# Minibinder design against an Agrobacterium vitis thioesterase family protein

The target was a thioesterase family protein from Agrobacterium vitis.

Target sequence: MNDLLPVNLEARSTLLIEFVFTIRKRHLATTLGGDEDVIATAVLIHWAELAATQLLKERYEGSYRTSVGTVVEIKHIASALLHEKITVRVQLMRLVLGIARFSIDITAQDSGRLLMQGSHERKVNTE

Starting binder: MSAAERAERTARRLAAPLLGDRPPRIELKERSTDAIEVFEFTIRYYDDDPGDDPVLIIRIYEAKQ

Co-folded model of the target and the binder:
């Protein structure tokens, strides 16, 4: 497909991905030099980026080549402890000319307490 | 490829870093409303006991046409 043709910009098939996992020691052990038994911010961001990437792969399917993160804008509001269950929710909010914007919300599953909130942008490269 | 097949591929890709080399057991539940289909994957290690907590639960929400 010629890149100069209009691109279908509808973000209709997949609305969002959320996943729930239990914080394990390995999620804490990736924190350099830290003494605290809390989940690392970098781990949360990494997982949000993985989900964002999968949303793009699903939307572009066979035309997907790569994407790169261009913006991460987040606030780590509260900590989560070992053995807590957390929900990571990533939603595609806008996709215009190969620039995708996502919302990220991370909460403690049992209480609903907000742990992290923000946005992420990725540039999609297609064939 | 069906929506469920695409959702499973996504779920497996998201789960892979948590699973490492350990094989998974994956259960799918589908739910829908008038507007939304939800594919919920419960992922355990293959050799986990039935009472063990899941490694990961993934919910993929898709709009119906």
């Amino acid at each position: 497909m010629n890149d100069l043709l209009p691109v279908n910009l509808e973000a209709r098939s997949t609305l969002l991905i959320e996943f729930v996992f239990t914080i394990r020691k390995r999620h804490l052990a990736t924190t350099l030099g830290g003494d605290e038994d809390v989940i690392a911010t970098a781990v949360l961001i990494h997982w949000a980026e993985l989900a964002a990437t999968q949303l793009l792969k699903e939307r572009y399917e066979g035309s997907y080549r790569t994407s790169v993160g261009t913006v991460v804008e987040i606030k780590h509001i509260a900590s989560a402890l070992l053995h807590e269950k957390i929900t990571v929710r990533v939603q595609l909010m806008r996709l215009v000319l190969g620039i995708a914007r996502f919302s990220i919300d991370i909460t403690a599953q049992d209480s609903g307490r907000l742990l992290m909130q923000g946005s992420h942008e990725r540039k999609v490269n297609t064939e | 490829m069906s929506a469920a097949e695409r959702a499973e591929r996504t779920a497996r890709r998201l789960a892979a870093p948590l699973l490492g080399d350990r094989p998974p057991r994956i259960e799918l539940k589908e739910r829908s409303t008038d507007a939304i289909e939800v594919f919920e994957f419960t992922i355990r290690y293959y050799d986990d006991d039935p009472g063990d907590d899941p490694v990961l639960i993934i919910r993929i929400y898709e709009a119906k046409q």

All structures were computer models, and all binding outcomes were predictions drawn from them rather than measurements.

Round 1. After four swaps in the binder's third strand, isoleucine in place of Val55, alanine in place of Ile60 and phenylalanine in place of both Tyr61 and Ala63, predicted affinity fell below that of the starting design, which remained the baseline. This strand had paired with the target's strand around Leu15 to Val20. The variant could not be placed reliably, so its contacts offered no explanation.

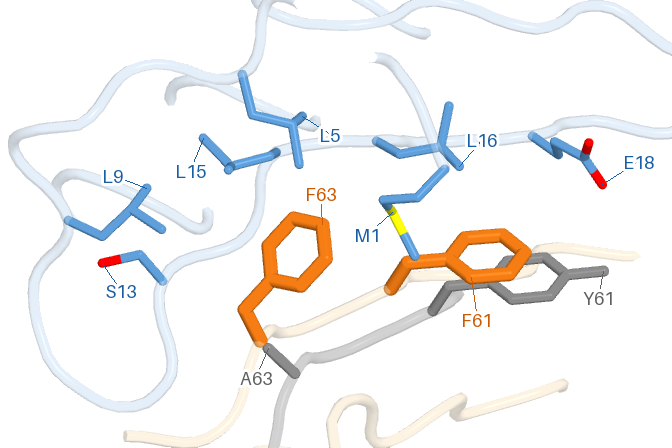
Phenylalanine in place of binder Tyr61 and Ala63 near target Leu15, Leu16 and Glu18, with old side chains gray, new ones orange and target residues blue. Here and below, any dashes link polar atoms that lie close in one sampled model; the description keeps to bonds found in a majority of the models.

Round 2. In the variant with phenylalanine in place of Tyr61 and glutamate in place of Ala63, the predicted hold on the target was much stronger. Phe61 gave up tyrosine's hydrogen bond to target Glu18 but still lay against target Leu16 and Glu18. Glu63 kept contact with target Leu15 and added a backbone hydrogen bond to target Ser13, while binder Leu18 reached target Phe19 and Phe21. Longer strand pairing and more nonpolar contact may both have helped. The two swaps entered the baseline.

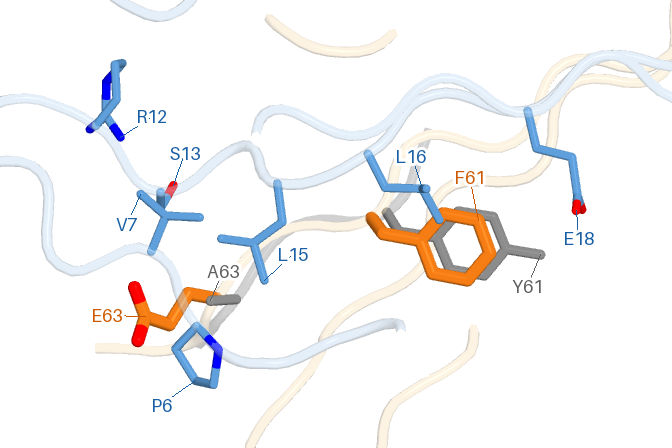
Phenylalanine in place of binder Tyr61 and glutamate in place of Ala63, beside target Ser13, Leu15, Leu16 and Glu18.

Round 3. With arginine in place of Ala16 and methionine in place of Glu62, the modelled association improved, and both swaps were kept. Helix position 16 made no lasting target contact either way. Glu62 had put a negative charge near target Glu58, whereas neutral Met62 rested against target Arg12, Ser13 and Glu58. Binder Arg6 also gained a salt bridge to Glu58. Replacing repulsion with packing was the likeliest explanation.

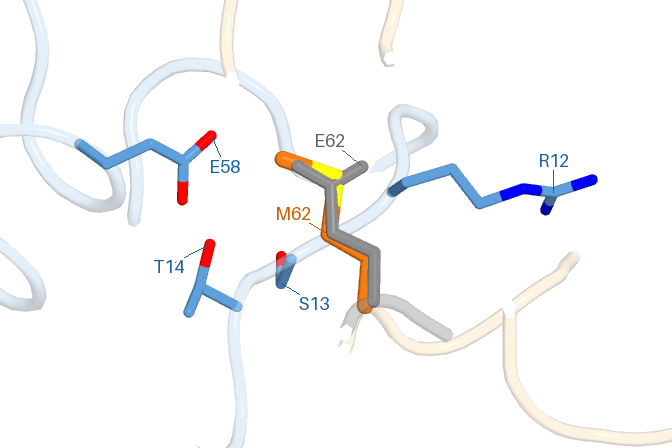
Methionine in place of binder Glu62, among target Arg12, Ser13, Thr14 and Glu58.

Round 4. Methionine in place of Leu56 and histidine in place of Ile58 gave a far looser predicted binder than the baseline, and both were dropped. Both original strand residues had lain against target Phe19, and Leu56 also against Phe21. No dependable pose emerged, but polar histidine may have suited this aromatic patch poorly.

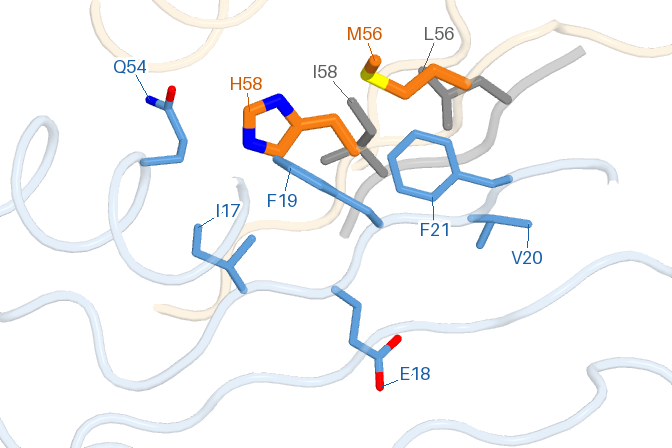
Methionine in place of binder Leu56 and histidine in place of Ile58, near target Phe19 and Phe21.

Round 5. Following swaps to leucine in place of Arg6 and glutamine in place of Leu14, the target was predicted to be bound far worse, so the baseline stood. Leu6 could form neither arginine's salt bridge to target Glu58 nor its hydrogen bond to the target Arg12 backbone. Gln14 still touched target Phe19 and Gln54 but left Leu50 and Ala51. Either the missing charge or a polar amide in a greasy site could have been responsible.

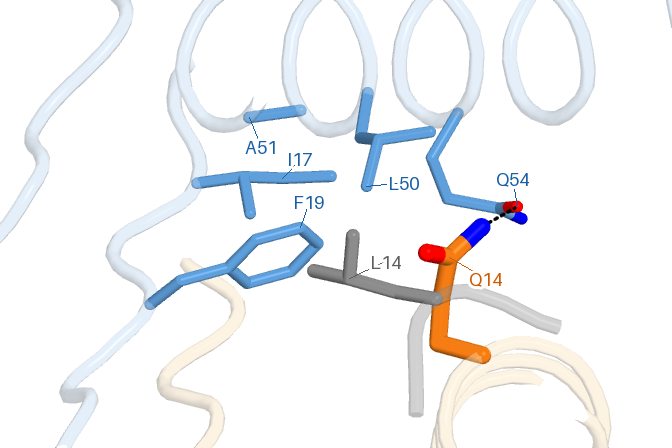
Glutamine in place of binder Leu14, near target Phe19, Leu50, Ala51 and Gln54.

Round 6. After methionine went in place of Leu14 and Leu56, glutamine in place of Ile58 and tyrosine in place of Arg59, computed affinity dropped sharply, and nothing was kept. The three aliphatic residues had all touched target Phe19, and Arg59 had formed a salt bridge with target Glu18 that tyrosine could not supply. With no trustworthy pose, the loss could not be traced to one swap.

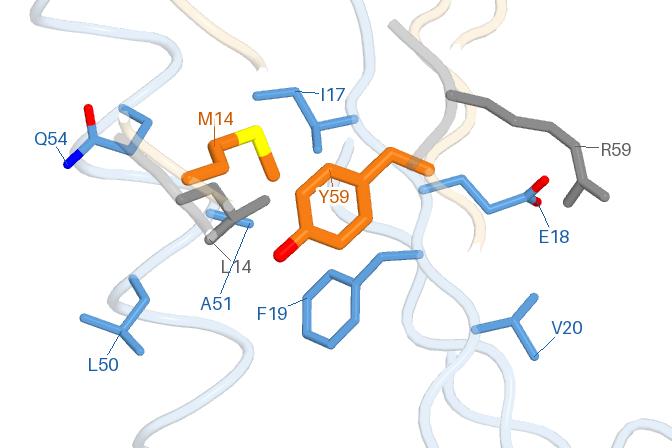
Methionine in place of binder Leu14 and tyrosine in place of Arg59, laid onto the earlier design's pose near target Glu18, Phe19 and Leu50.

Round 7. In the variant with leucine in place of Pro17 and Ile57, proline in place of Glu37 and methionine in place of Phe61, the predicted hold was much weaker, and the baseline stayed. Leu57 and Met61 preserved the strand pairing, and Leu17 added contact with target Gln54. Pro37, however, lost the salt bridge to target Arg12. Lacking a backbone amide hydrogen, proline may also have disturbed the binder's second strand.

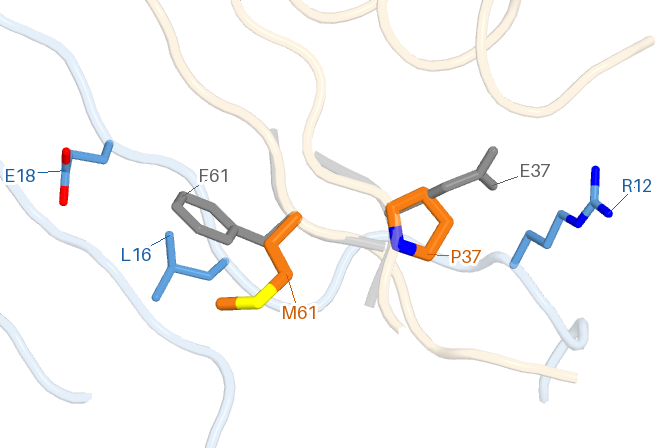
Methionine in place of binder Phe61 and proline in place of Glu37, with target Arg12, Leu16 and Glu18.

Round 8. With isoleucine in place of Leu18 and valine in place of Phe61, the modelled association deteriorated greatly, and neither was kept. Val61 retained phenylalanine's contacts. Leu18, on the binder's helix, had reached target Phe19, Phe21, Trp47, Leu50 and Arg26, but Ile18 reached only Trp47. Branching closer to the backbone probably fitted this largely aromatic site less well.

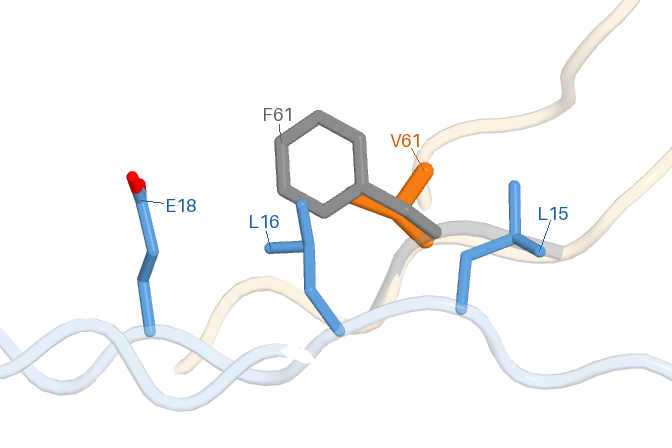
Valine in place of binder Phe61, beside target Leu15, Leu16 and Glu18.

Round 9. Tyrosine in place of Arg6, isoleucine in place of Leu18, leucine in place of Ile60 and aspartate in place of Lys64 produced a looser predicted binder, leaving the baseline unchanged. Tyr6 traded the salt bridge with target Glu58 for a hydrogen bond, Leu60 kept the same partners, and Asp64 had no lasting contact. Ile18 again touched only target Trp47, adding to the suspicion that shape mattered there.

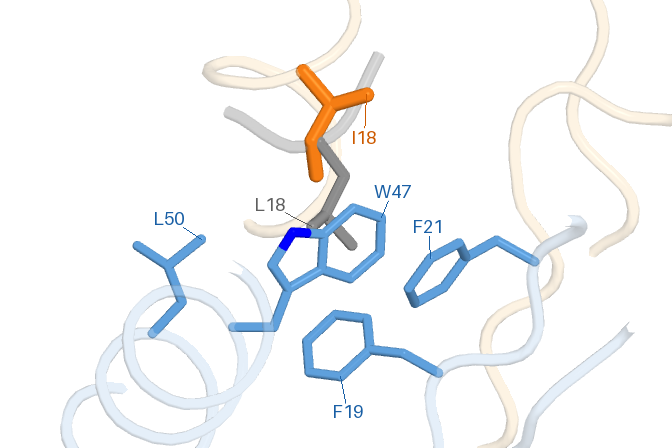
Isoleucine in place of binder Leu18, near target Phe19, Phe21, Trp47 and Leu50.

Round 10. Following swaps to methionine in place of both Leu18 and Leu19, the target was expected to be bound far worse, and the leucines stayed. Met18 retained only target Trp47, and Met19 lost target Phe21. Methionine is also nonpolar, so hydrophobicity alone was apparently not enough at this end of the helix.

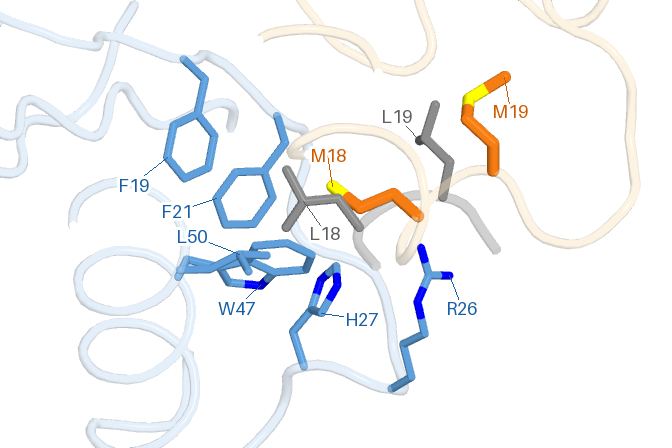
Methionine in place of binder Leu18 and Leu19, near target Phe19, Phe21 and Trp47.

Round 11. After alanine went in place of Pro54 and Glu63, tyrosine in place of Phe61 and arginine in place of Met62, predicted affinity fell steeply, and all four were discarded. Ala54 only grazed target Arg24. Tyr61 regained its hydrogen bond to target Glu18, Arg62 formed a salt bridge with target Glu58, and Ala63 still paired with target Ser13, so that backbone bond did not require glutamate. These favorable-looking contacts did not explain the loss, although the variant had undone both swaps from round 2.

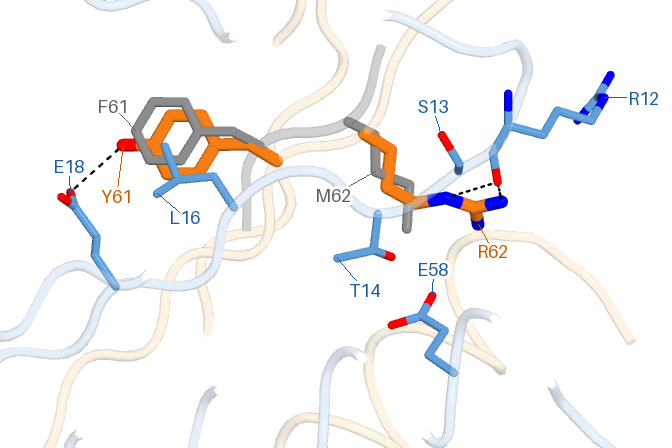
Tyrosine in place of binder Phe61 and arginine in place of Met62, near target Thr14, Glu18 and Glu58.

Round 12. In the variant with tryptophan in place of Leu19 and serine in place of Met62, the computed hold was much weaker, and the baseline stood. Bulky Trp19 lost contact with target Phe21. Ser62 hydrogen-bonded to target Thr14 but gave up methionine's packing against target Arg12, Ser13 and Glu58. Binder Leu14 also left target Ala51 and Gln54, suggesting a less well seated helix.

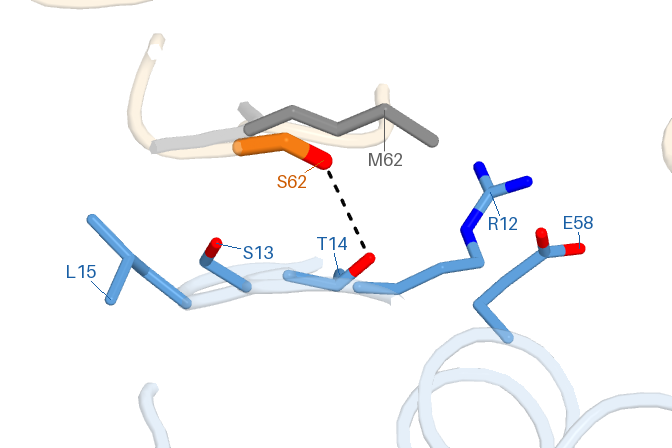
Serine in place of binder Met62, near target Arg12, Ser13, Thr14 and Glu58.

Round 13. With aspartate in place of Leu18 and Glu63, threonine in place of Leu19 and proline in place of Leu56, the predicted association deteriorated badly, and none was kept. The model found no reliable arrangement. All three leucines had touched target Phe21, so their removal probably stripped much of the nonpolar interface.

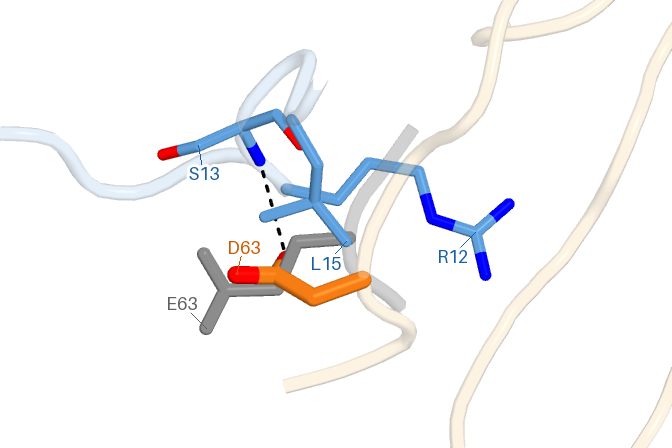
Aspartate in place of binder Glu63, beside target Arg12, Ser13 and Leu15.

Round 14. Phenylalanine in place of Leu56 and methionine in place of Arg59 yielded a far looser modelled binder, and the baseline was retained. Phe56 kept target Phe21 but lost Phe19, as did binder Leu18. Met59 preserved the backbone bond with target Glu18 but not the salt bridge. Poorer packing and the missing charge were both plausible causes.

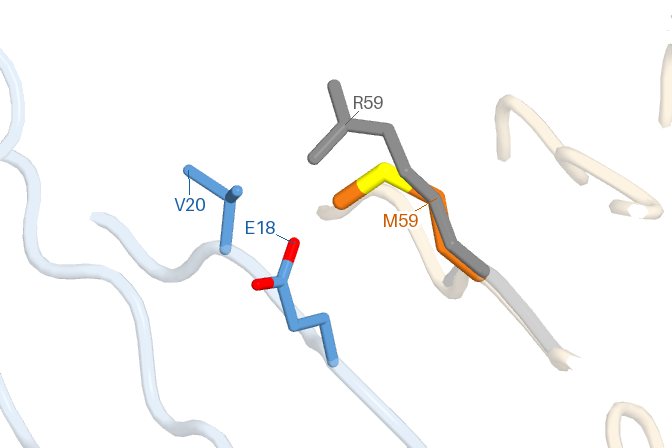
Methionine in place of binder Arg59, beside target Glu18 and Val20.

Round 15. Following swaps to tyrosine in place of Leu14 and glutamate in place of Lys64, the target was predicted to be bound far worse, and both were dropped. The variant's pose was uncertain. Lys64 had only brushed target Arg12, whereas Leu14 had sat among target Phe19, Leu50, Ala51 and Gln54, so a poorly fitting tyrosine was the likelier cause.

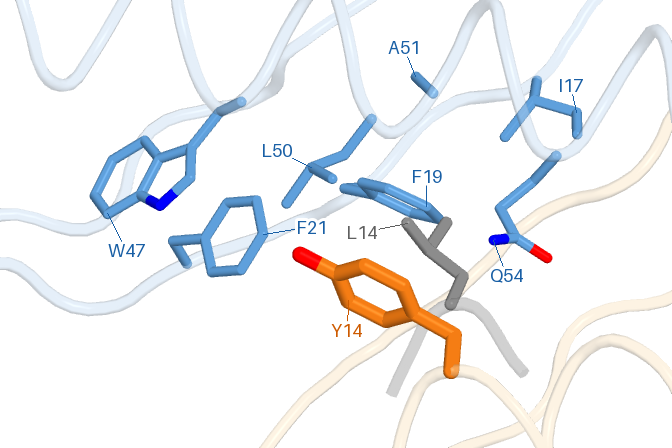
Tyrosine in place of binder Leu14, among target Phe19, Leu50, Ala51 and Gln54.

Round 16. After phenylalanine went in place of Arg13 and isoleucine in place of Gln65, predicted affinity declined, and the baseline stayed. Arg13 had rested against target Gln54, which Phe13 scarcely reached. At the binder's tail, Ile65 exchanged contact with target Glu10 for Ala11 while keeping Arg12. These polar surroundings may have offered little to nonpolar side chains.

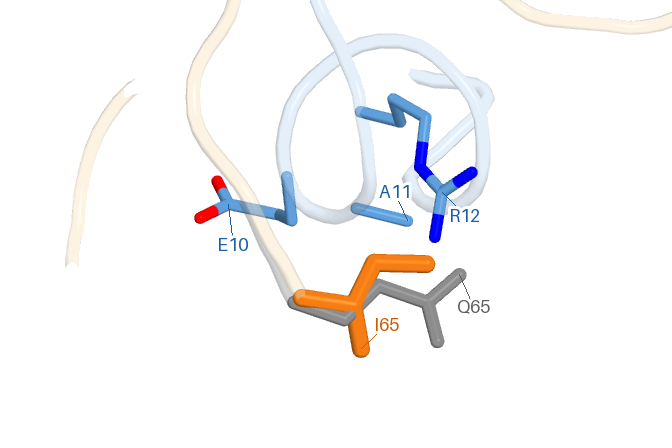
Isoleucine in place of binder Gln65, beside target Glu10, Ala11 and Arg12.

Round 17. In the variant with aspartate in place of Pro17, leucine in place of Pro24, threonine in place of Glu37 and asparagine in place of Gln65, the predicted hold was stronger, and all four entered the baseline. Asp17 kept contact with target Leu50 and added a hydrogen bond to target Gln54. Thr37 replaced the salt bridge to target Arg12 with a hydrogen bond, Asn65 hydrogen-bonded to the backbone of target Glu10 and Ala11, and Leu24 stayed off the interface. The new polar bonds may have helped together. Binder Leu18 lost target Arg26 and Leu50, so those contacts seemed dispensable.

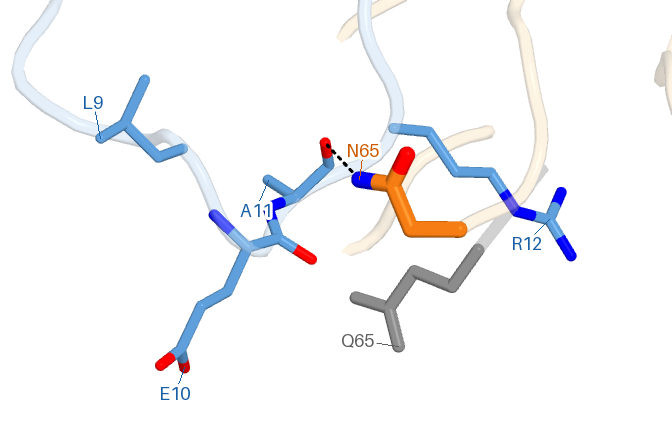
Asparagine in place of binder Gln65, beside target Glu10, Ala11 and Arg12.

Round 18. With histidine in place of Arg9, lysine in place of Thr37 and Leu56, and serine in place of Asn65, the modelled association deteriorated greatly, and none was kept. His9 lost the salt bridge to target Glu61, Lys37 the hydrogen bond to target Arg12, and Ser65 the hydrogen bonds to the target's loop backbone. Charged Lys56 left target Phe19 and Phe21. Any of these losses could have contributed.

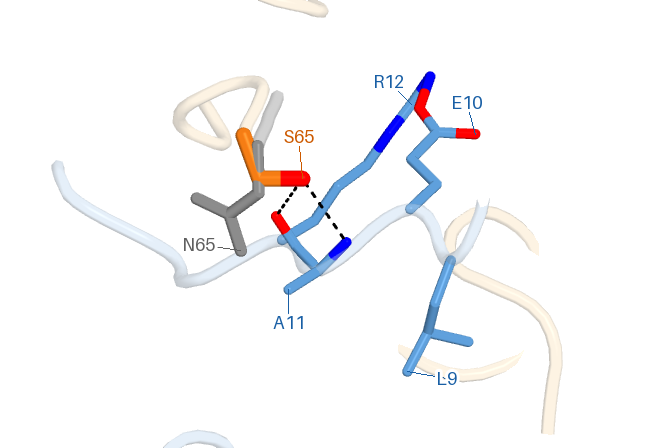
Serine in place of binder Asn65, near target Leu9, Glu10 and Ala11.

The best design came from round 17 and also carried the swaps from rounds 2 and 3. It had a confidently modelled interface and was predicted to bind far better than the starting design.

Final binder: MSAAERAERTARRLARDLLGDRPLRIELKERSTDAITVFEFTIRYYDDDPGDDPVLIIRIFMEKN

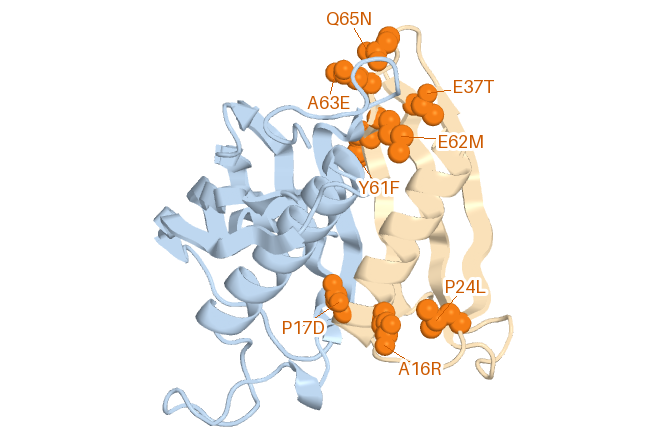
The whole final complex, with the target pale blue, the binder pale orange and side chains that differ from the start as orange spheres.

Because swaps always came in groups, the preferences at single positions were inferences. The predictions favored a binder strand that paired with the target from Ser13 to Val20 through the backbone of binder positions 57, 59, 61 and 63. Along it, they favored arginine at 59 for target Glu18, phenylalanine at 61 over target Leu16, neutral methionine at 62 near target Glu58, and glutamate at 63.

They also favored leucines at binder positions 14, 18, 19 and 56, with isoleucine at 58, to cover the nonpolar surface around target Phe19, Phe21, Trp47 and Leu50. At the rim, the favored side chains were charged or polar: binder Arg6 and Arg9 for target Glu58 and Glu61, Arg13 and Asp17 for target Gln54, Thr37 for target Arg12, and Asn65 for the backbone of target Glu10 and Ala11.

The predictions argued against like charge beside target Glu58, proline within the binder's second or third strand, and removal of the salt-bridging arginines. Most consistently, they disfavored replacing the interface leucines, whether with polar, aromatic or merely differently shaped nonpolar residues.